Reshaping a nanobody against a Mycobacteroides ANTAR domain protein

The surface this nanobody covered ran along a helix, through a loop and onto a short strand of its target, an ANTAR domain-containing protein from Mycobacteroides. It combined a greasy patch, exposed backbone and several acidic side chains. Every structure here was a model, and the effects on binding were computed from those models rather than measured.

Target sequence: MATPAEHLLAMKVLAARPVRDADDALILLQHLNIRTTDAVWEIVGRYFTDTVISDRSRLFVDDILGRAIRV

Starting nanobody: QVQLQESGGGLVQPGGSLRLSCAASGSISSLNSVGWYRQPPGKQREWVATIFRYNLKAYADSVKGRFAISRDNAKNTVYLQMNDLKPEDTAVYYCNARLGSRESWGQGTQVTVSS

Structure prediction before any mutation:
């Protein structure tokens, strides 16, 4: 289910909790076959428009994508 | 490939403000992102701010609270409002646009913050 999975990914990325959200976000990235930061931000923006992305969320995404792509 | 033209640079005193413009030759609404980078004298180019689709925005720590990125899709222009300028903000400012694997750069506009 692409829409529910995308929405959940967006919420996890904005929350960016290192333990609680990291494993969930990694699974969602792999399920959705997302391979770039641009694709993540498009999904986040679709559900949470006009938002300033925190440093925590940026670093979270870089870390999780690095793990998803290499696995 | 979109062509980018920066404008709005100049000489300003510390504490002053400038607004940079990045005019695109095509629609900016279809781009993944438009960002601002700067190259201080004798230093490597560094990221400043990016605006993504759906108006998501991100800022470098050094400019948070002082700079604001925005866009006007009707004018195909992205702006960087720079407030409370400091000598450390002196640099050539570049606009960057990304779509997929494609990347475009403008020619740059000089910002000099000095008394």
């Amino acid at each position: 289910m692409a829409t529910p999975a995308e929405h959940l990914l967006a919420m996890k990325v904005l929350a960016a909790r290192p333990v609680r959200d990291a494993d969930d976000a990694l699974i969602l990235l792999q399920h959705l076959n997302i391979r770039t930061t641009d694709a993540v931000w498009e999904i986040v923006g679709r559900y949470f428009t006009d938002t300033v992305i925190s440093d925590r969320s940026r670093l979270f995404v870089d870390d999780i994508l690095g793990r998803a792509i290499r696995v | 490939q979109v062509q980018l033209q920066e404008s709005g640079g100049g000489l300003v005193q510390p504490g002053g403000s400038l607004r940079l413009s990045c005019a695109a030759s095509g629609s900016i609404s279809s781009l993944n992102s438009v960002g601002w980078y700067r190259q201080p004298p004798g230093k490597q180019r560094e990221w400043v701010a990016t605006i993504f689709r759906y108006n998501l925005k991100a800022y470098a720590d050094s400019v948070k609270g002082r700079f604001a990125i925005s866009r006007d899709n009707a004018k195909n222009t992205v702006y960087l409002q720079m407030n409370d300028l400091k000598p450390e903000d002196t640099a050539v400012y570049y606009c960057n646009a990304r779509l997929g694997s494609r990347e475009s750069w403008g020619q740059g506009t000089q910002v000099t913050v000095s008394s």

Numbering is sequential along each chain, with no antibody scheme applied. Most starting contacts came from the binder's CDR2, with others from CDR1, CDR3 and the framework. Each step made one or more swaps in the parent, meaning the best design so far.

Step 1. Y54M replaced the binder's CDR2 tyrosine, which lay against target Glu42, Gly45, Arg46 and Thr49 and shared a backbone hydrogen bond with Asp50. With this swap, the binder was expected to bind far less tightly. No reliable complex emerged. A flexible methionine may be a poor substitute for a flat ring over this end of the helix.

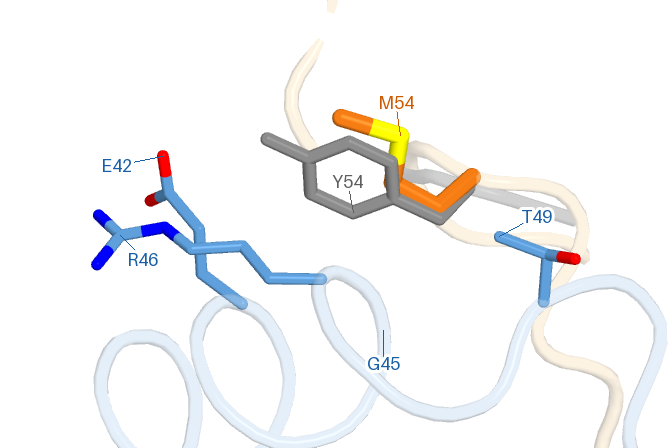
Y54M beside target Glu42, Gly45, Arg46 and Thr49, with the old side chain gray, the new one orange and the target's residues blue. Here and below, any dashes link polar atoms that lie close in one sampled model; the text follows the consensus of the predictions, so the two can differ.

Step 2. F52Y/R53K/K57R made three conservative CDR2 swaps. Binder Phe52 touched target Trp41 and Ile53, binder Arg53 formed a salt bridge with target Glu42, and binder Lys57 paired its backbone with target Thr51 and Ile53. The predicted outcome for engagement of the target was an improvement, and this became the parent. Those contacts survived, and Arg57 added a salt bridge to target Asp50. That bridge was a plausible contributor, though the swaps were not tested separately.

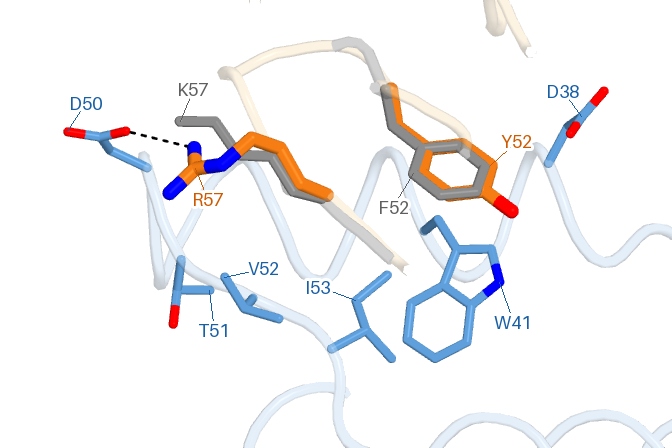
K57R and F52Y near target Trp41, Asp50, Thr51, Val52 and Ile53.

Step 3. R57Y put a ring in place of the binder arginine that reached target Asp50. In this variant, the modelled interaction was weakened. Tyr57 kept the backbone pairing and leaned on target Asp50 and Val52. Binder Asn32 and Asn55 gained hydrogen bonds, while Tyr54 lost touch with target Thr49. The additions apparently could not replace the charge pair.

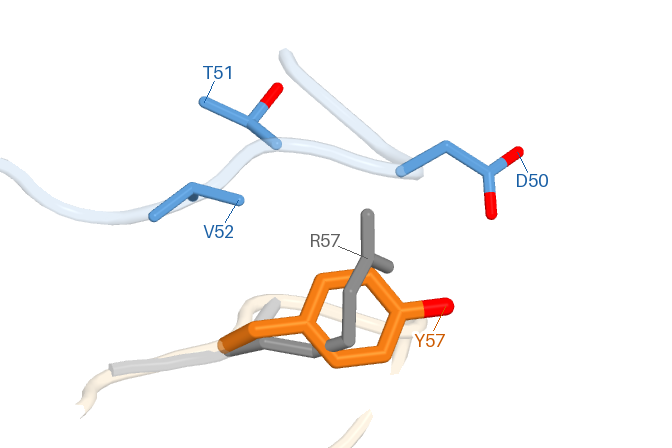
R57Y beside target Asp50, Thr51 and Val52.

Step 4. N32Y/L56R/R57F changed binder Asn32, which touched target Asp38; binder Leu56, nestled among target Trp41, Val44, Gly45, Thr51 and Ile53; and the arginine bridging to target Asp50. The predicted interaction lost a great deal of strength against the parent, and the binder could not be placed with confidence. A charge in the leucine's greasy site was one suspect among the three swaps.

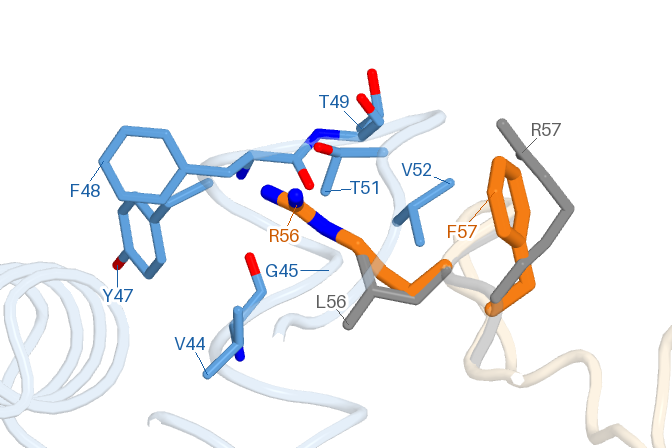
L56R and R57F laid onto the parent's pose, near target Val44, Gly45, Phe48, Thr51 and Val52.

Step 5. L56G/R57P/A58H altered the binder's nestled leucine, its strand-pairing arginine, and Ala58, which touched target Ile53. The binder was expected to hold on far less tightly, and no dependable pose was found. Glycine leaves no side chain to fill a hollow and proline lacks a backbone NH to donate, so packing and pairing may both have suffered.

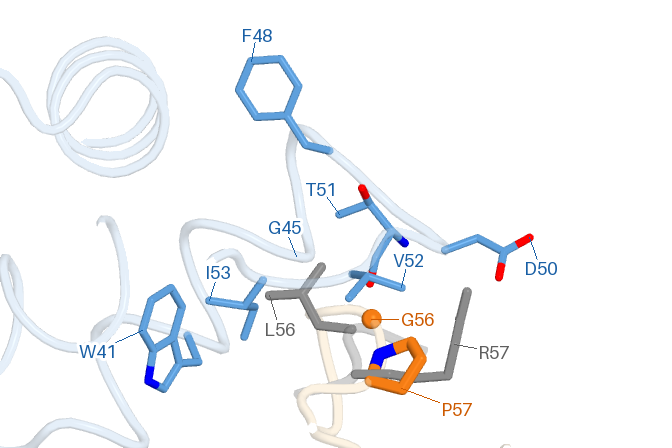
L56G and R57P laid onto the parent's pose, near target Trp41, Gly45, Asp50, Thr51 and Ile53.

Step 6. R57S shortened the binder's link to target Asp50 to a small polar side chain. The computed outcome was a loss. The backbone bonds to target Thr51 and Ile53 held, and binder Asn55 gained a hydrogen bond to Asp50, but the salt bridge was gone. As with tyrosine, a neutral residue seemed to offer less beside this acid.

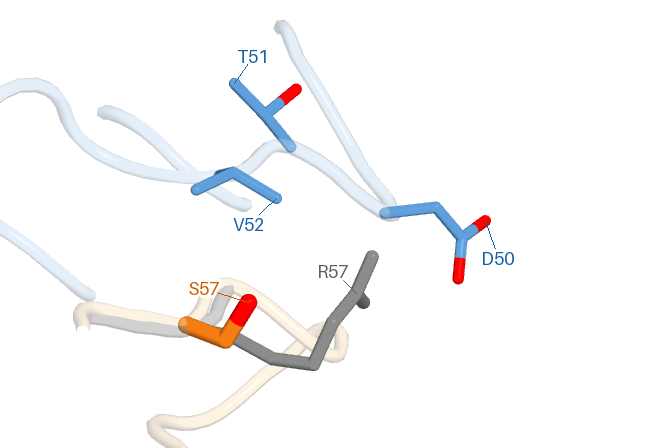
R57S beside target Asp50, Thr51 and Val52.

Step 7. Y52V/Y54F/A58S changed binder Tyr52, which sat on target Trp41 and Ile53; binder Tyr54, at the end of the target helix; and binder Ala58, next to target Ile53. The predicted interaction was greatly weakened, leaving no trustworthy pose. Valine may have been too short, or the hydroxyl of Tyr54 may have mattered; this combination could not say which.

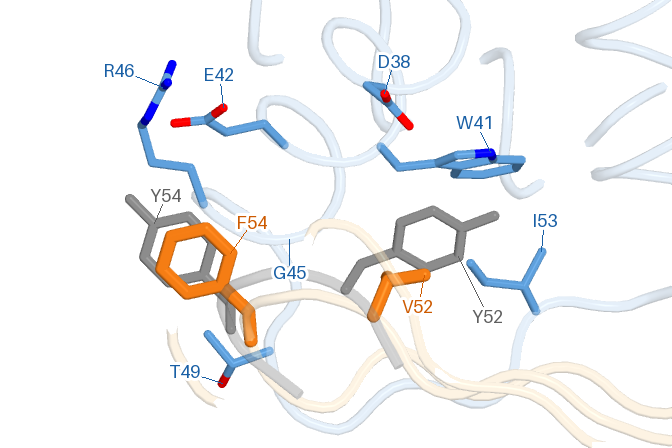
Y54F and Y52V near target Trp41, Glu42, Gly45, Arg46, Thr49 and Ile53.

Step 8. S33G/K53Y/Y59I swapped binder Ser33, which grazed target Asp38; binder Lys53, paired with target Glu42; and binder Tyr59, resting on target Val52. The modelled interaction lost strength against the parent. Tyr53 and Ile59 kept their neighbors, while Gly33 made no steady contact. The Glu42 salt bridge vanished, as did one between binder Lys64 and target Asp55, and binder Tyr52 left target Ile53. These losses perhaps outweighed new hydrogen bonds from binder Tyr54 and Asn55.

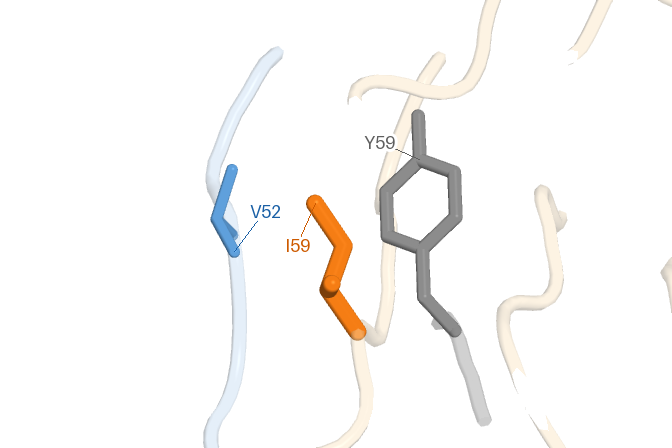
Y59I beside target Val52.

Step 9. Y54P/Y59I/R98V removed the binder's rings over the target helix and Val52, along with a CDR3 arginine that formed a salt bridge with target Asp38. Binding was expected to be far weaker, and the model settled on no convincing arrangement. Losing Tyr54 could have sufficed, given step 1, although the other swaps may have added to the cost.

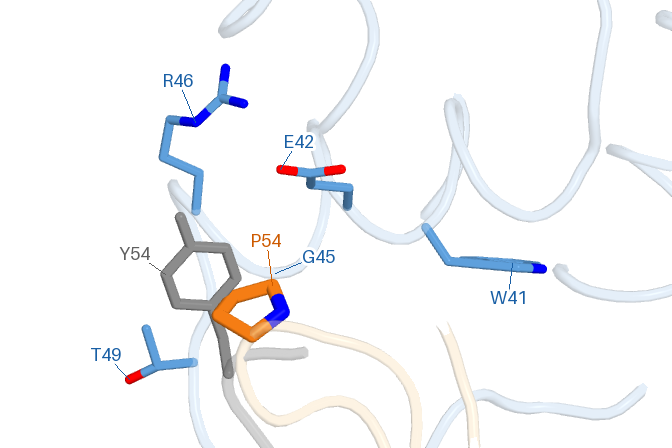
Y54P laid onto the parent's pose, near target Glu42, Gly45, Arg46 and Thr49.

Step 10. R57G stripped away the binder side chain that paired with target Asp50. The predicted outcome for engagement was a large loss. The contacts resembled those with serine: backbone pairing intact, salt bridge absent and binder Asn55 hydrogen bonded to Asp50. They did not explain the steeper drop, but glycine's flexibility may make a strand costlier to hold in place.

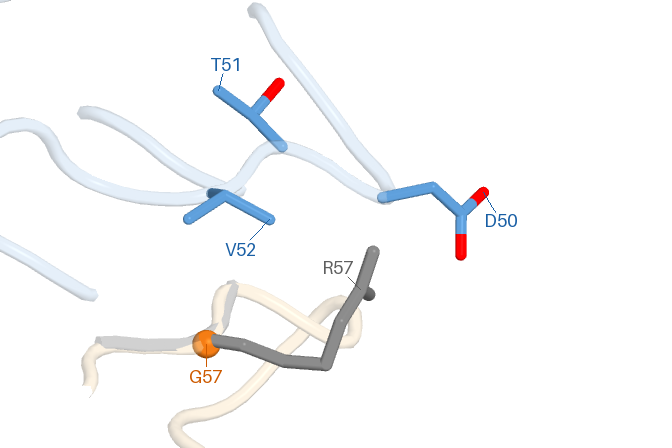
R57G beside target Asp50, Thr51 and Val52.

Step 11. L56H changed only the binder leucine lodged among target Trp41, Val44, Gly45, Thr51 and Ile53. In this variant, the computed interaction was severely weakened, and no credible complex formed. Histidine's polar nitrogens need hydrogen-bond partners, which this mostly nonpolar hollow probably could not supply.

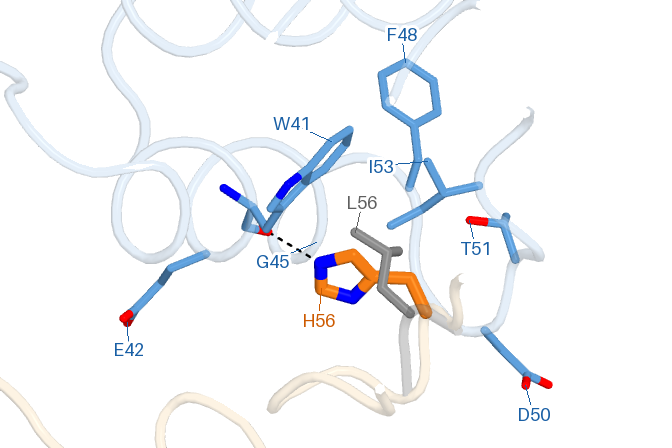
L56H near target Trp41, Gly45, Phe48, Thr51 and Ile53.

Step 12. Y59W enlarged the binder ring resting on target Val52. The predicted interaction fell below the parent's in strength. Trp59 touched the same valine and found no new partner, so the contacts offered no clear reason for the loss.

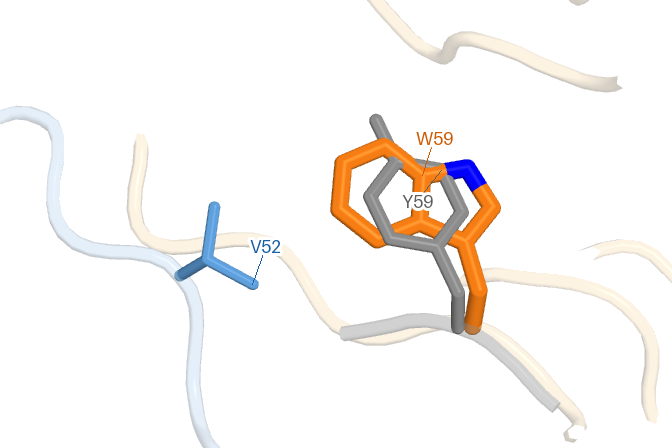
Y59W beside target Val52.

Step 13. Y52M exchanged the binder ring on target Trp41 and Ile53 for a flexible, nonpolar chain. With this swap, the binder was expected to bind more tightly, and the variant became the parent. Met52 touched the same residues. It may have molded itself to them better than a rigid ring, though the contacts alone did not show this.

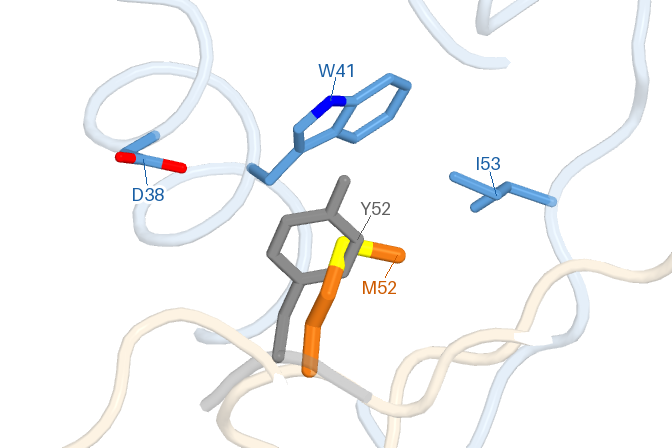
Y52M near target Asp38, Trp41 and Ile53.

Step 14. Y54H put a smaller ring where the binder tyrosine met target Gly45, Arg46 and Thr49 and bonded to the Asp50 backbone. The predicted outcome was essentially no change, so the parent stayed. His54 kept the backbone bond, gave up Thr49 and hydrogen bonded to target Glu42, while binder Lys53 lost its salt bridge to that glutamate. Set beside methionine, this suggested that the site suited a flat ring with a polar group.

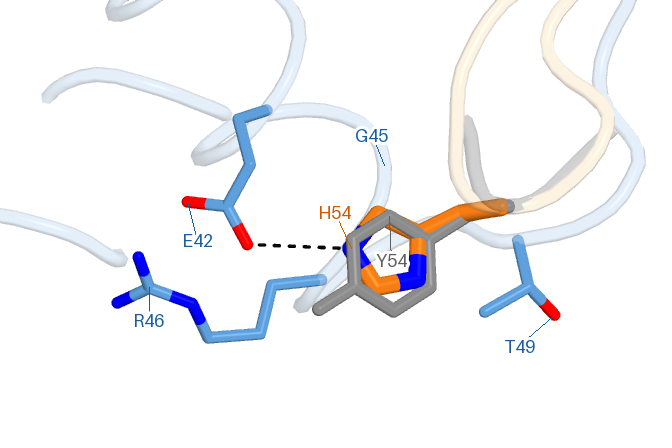
Y54H beside target Glu42, Gly45, Arg46 and Thr49.

Step 15. M52Y/L56V/A58S changed binder Met52, on target Trp41 and Ile53; binder Leu56, in the hollow; and binder Ala58, which brushed target Ile53 and Arg58. The modelled interaction was roughly preserved, and the parent was kept. Val56 retained only Trp41 and Ile53, but Tyr52 also reached target Asp38 and Ser58 settled against Ile53. Binder Arg57 lost its bridge to target Asp50 as Asn55 gained a hydrogen bond there. Gains and losses may have balanced, with a smaller nonpolar residue at 56 tolerable in this company.

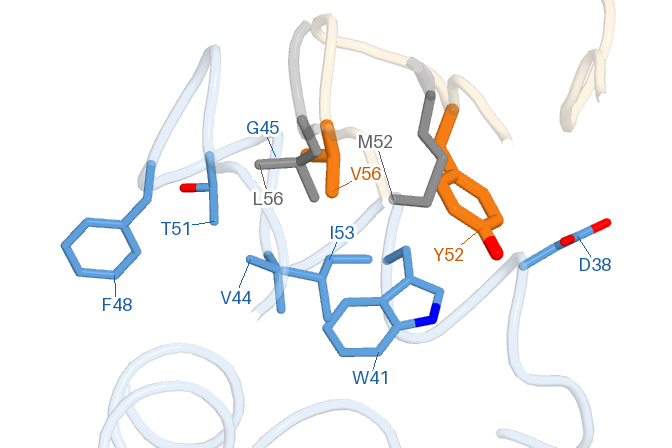
L56V and M52Y near target Asp38, Trp41, Val44, Gly45, Thr51 and Ile53.

Step 16. A58S, on its own, added a hydroxyl to the binder alanine that skimmed target Ile53 and Arg58. The predicted interaction kept about the strength of the parent, which stayed in place. Serine made the same faint contacts, suggesting that either small residue would do.

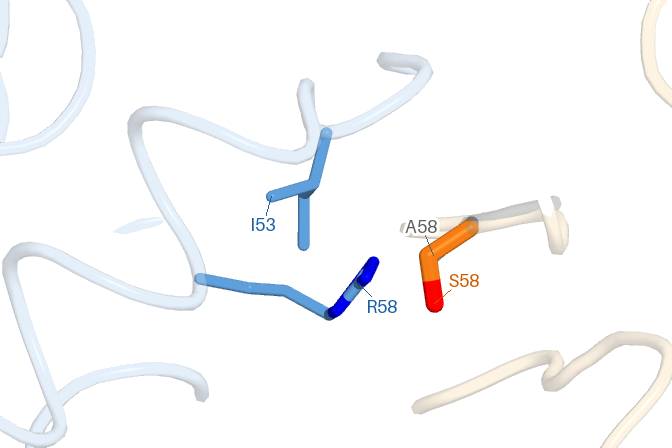
A58S beside target Ile53 and Arg58.

Step 17. Y54G/L56E/A58L replaced the binder's ring on the target helix, its leucine in the hollow and its alanine near target Ile53. The binder was expected to bind much less tightly, and its placement became uncertain. Removing the ring and burying an acid were both likely costs, though they could not be separated from each other or from the bulkier Leu58.

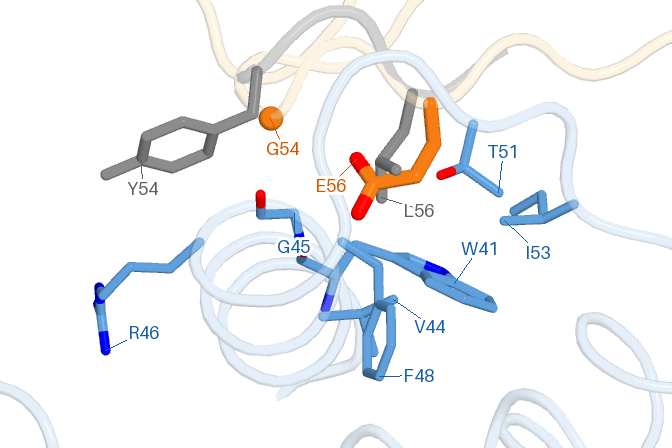
L56E and Y54G laid onto the parent's pose, near target Trp41, Val44, Gly45, Arg46 and Ile53.

Step 18. N32S/M52Y/N55G changed binder Asn32, Met52 and Asn55, which touched target Asp38, the Trp41 and Ile53 patch, and Asp50, respectively. The computed outcome was a large loss. Binder Ser32, Ser33 and Tyr52 all met Asp38, but Gly55 only brushed target Asp50 and Thr51, binder Arg57 lost its salt bridge, and binder Tyr54 left target Thr49. Step 15 had also lost that bridge, but with Asn55 bonding to Asp50. Losing both partners may have been too much.

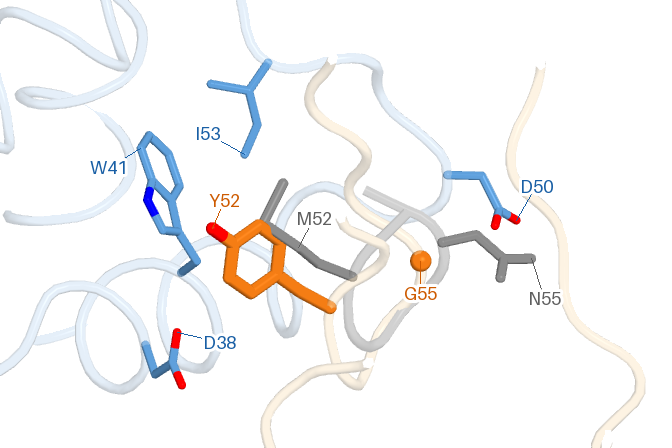
M52Y and N55G near target Asp38, Trp41, Asp50 and Ile53.

Step 19. L56W put the largest side chain where the binder leucine met target Trp41, Val44, Gly45, Thr51 and Ile53. The predicted interaction was greatly weakened, with no well-defined pose. Tryptophan was probably too bulky, implying that the hollow limited size as well as polarity.

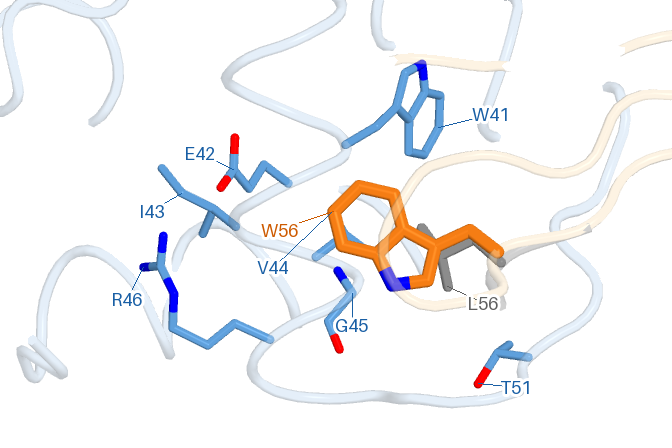
L56W laid onto the parent's pose, near target Trp41, Val44, Gly45 and Thr51.

The best design came from step 13 and carried F52M/R53K/K57R relative to the start. It was predicted to bind far better than the starting nanobody, with moderate confidence in the modelled interface.

Final nanobody: QVQLQESGGGLVQPGGSLRLSCAASGSISSLNSVGWYRQPPGKQREWVATIMKYNLRAYADSVKGRFAISRDNAKNTVYLQMNDLKPEDTAVYYCNARLGSRESWGQGTQVTVSS

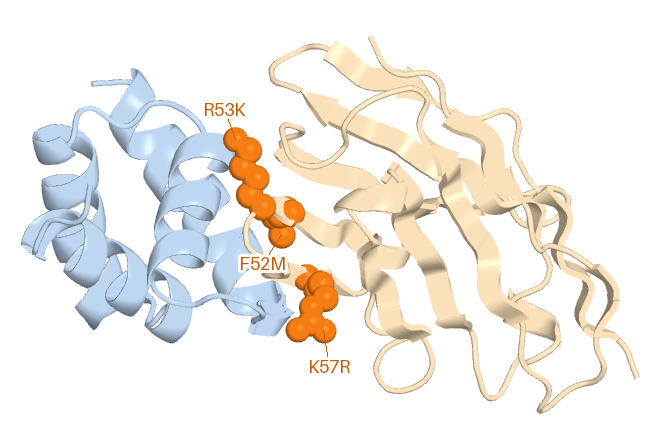
The whole final complex, with the target pale blue, the binder pale orange and the side chains that differ from the start as orange spheres.

The predictions favored a binder built around CDR2. At binder position 56, the hollow by target Trp41 and Ile53 suited a medium-sized aliphatic residue: leucine, or valine in one combination. Methionine did best at binder position 52, on the same patch. Binder position 54 favored tyrosine or histidine over target Gly45 and Arg46, and position 57 favored arginine, pairing its backbone with the target strand while reaching Asp50.

Around that core, the best model kept binder Asn55 by target Asp50 and Tyr59 on target Val52. Binder Lys53, Lys64 and Arg98 met target Glu42, Asp55 and Asp38, though their individual worth was not isolated. The predictions argued against polar or oversized residues at binder position 56, giving up the ring at 54, neutral replacements at 57, especially glycine, and tryptophan at 59.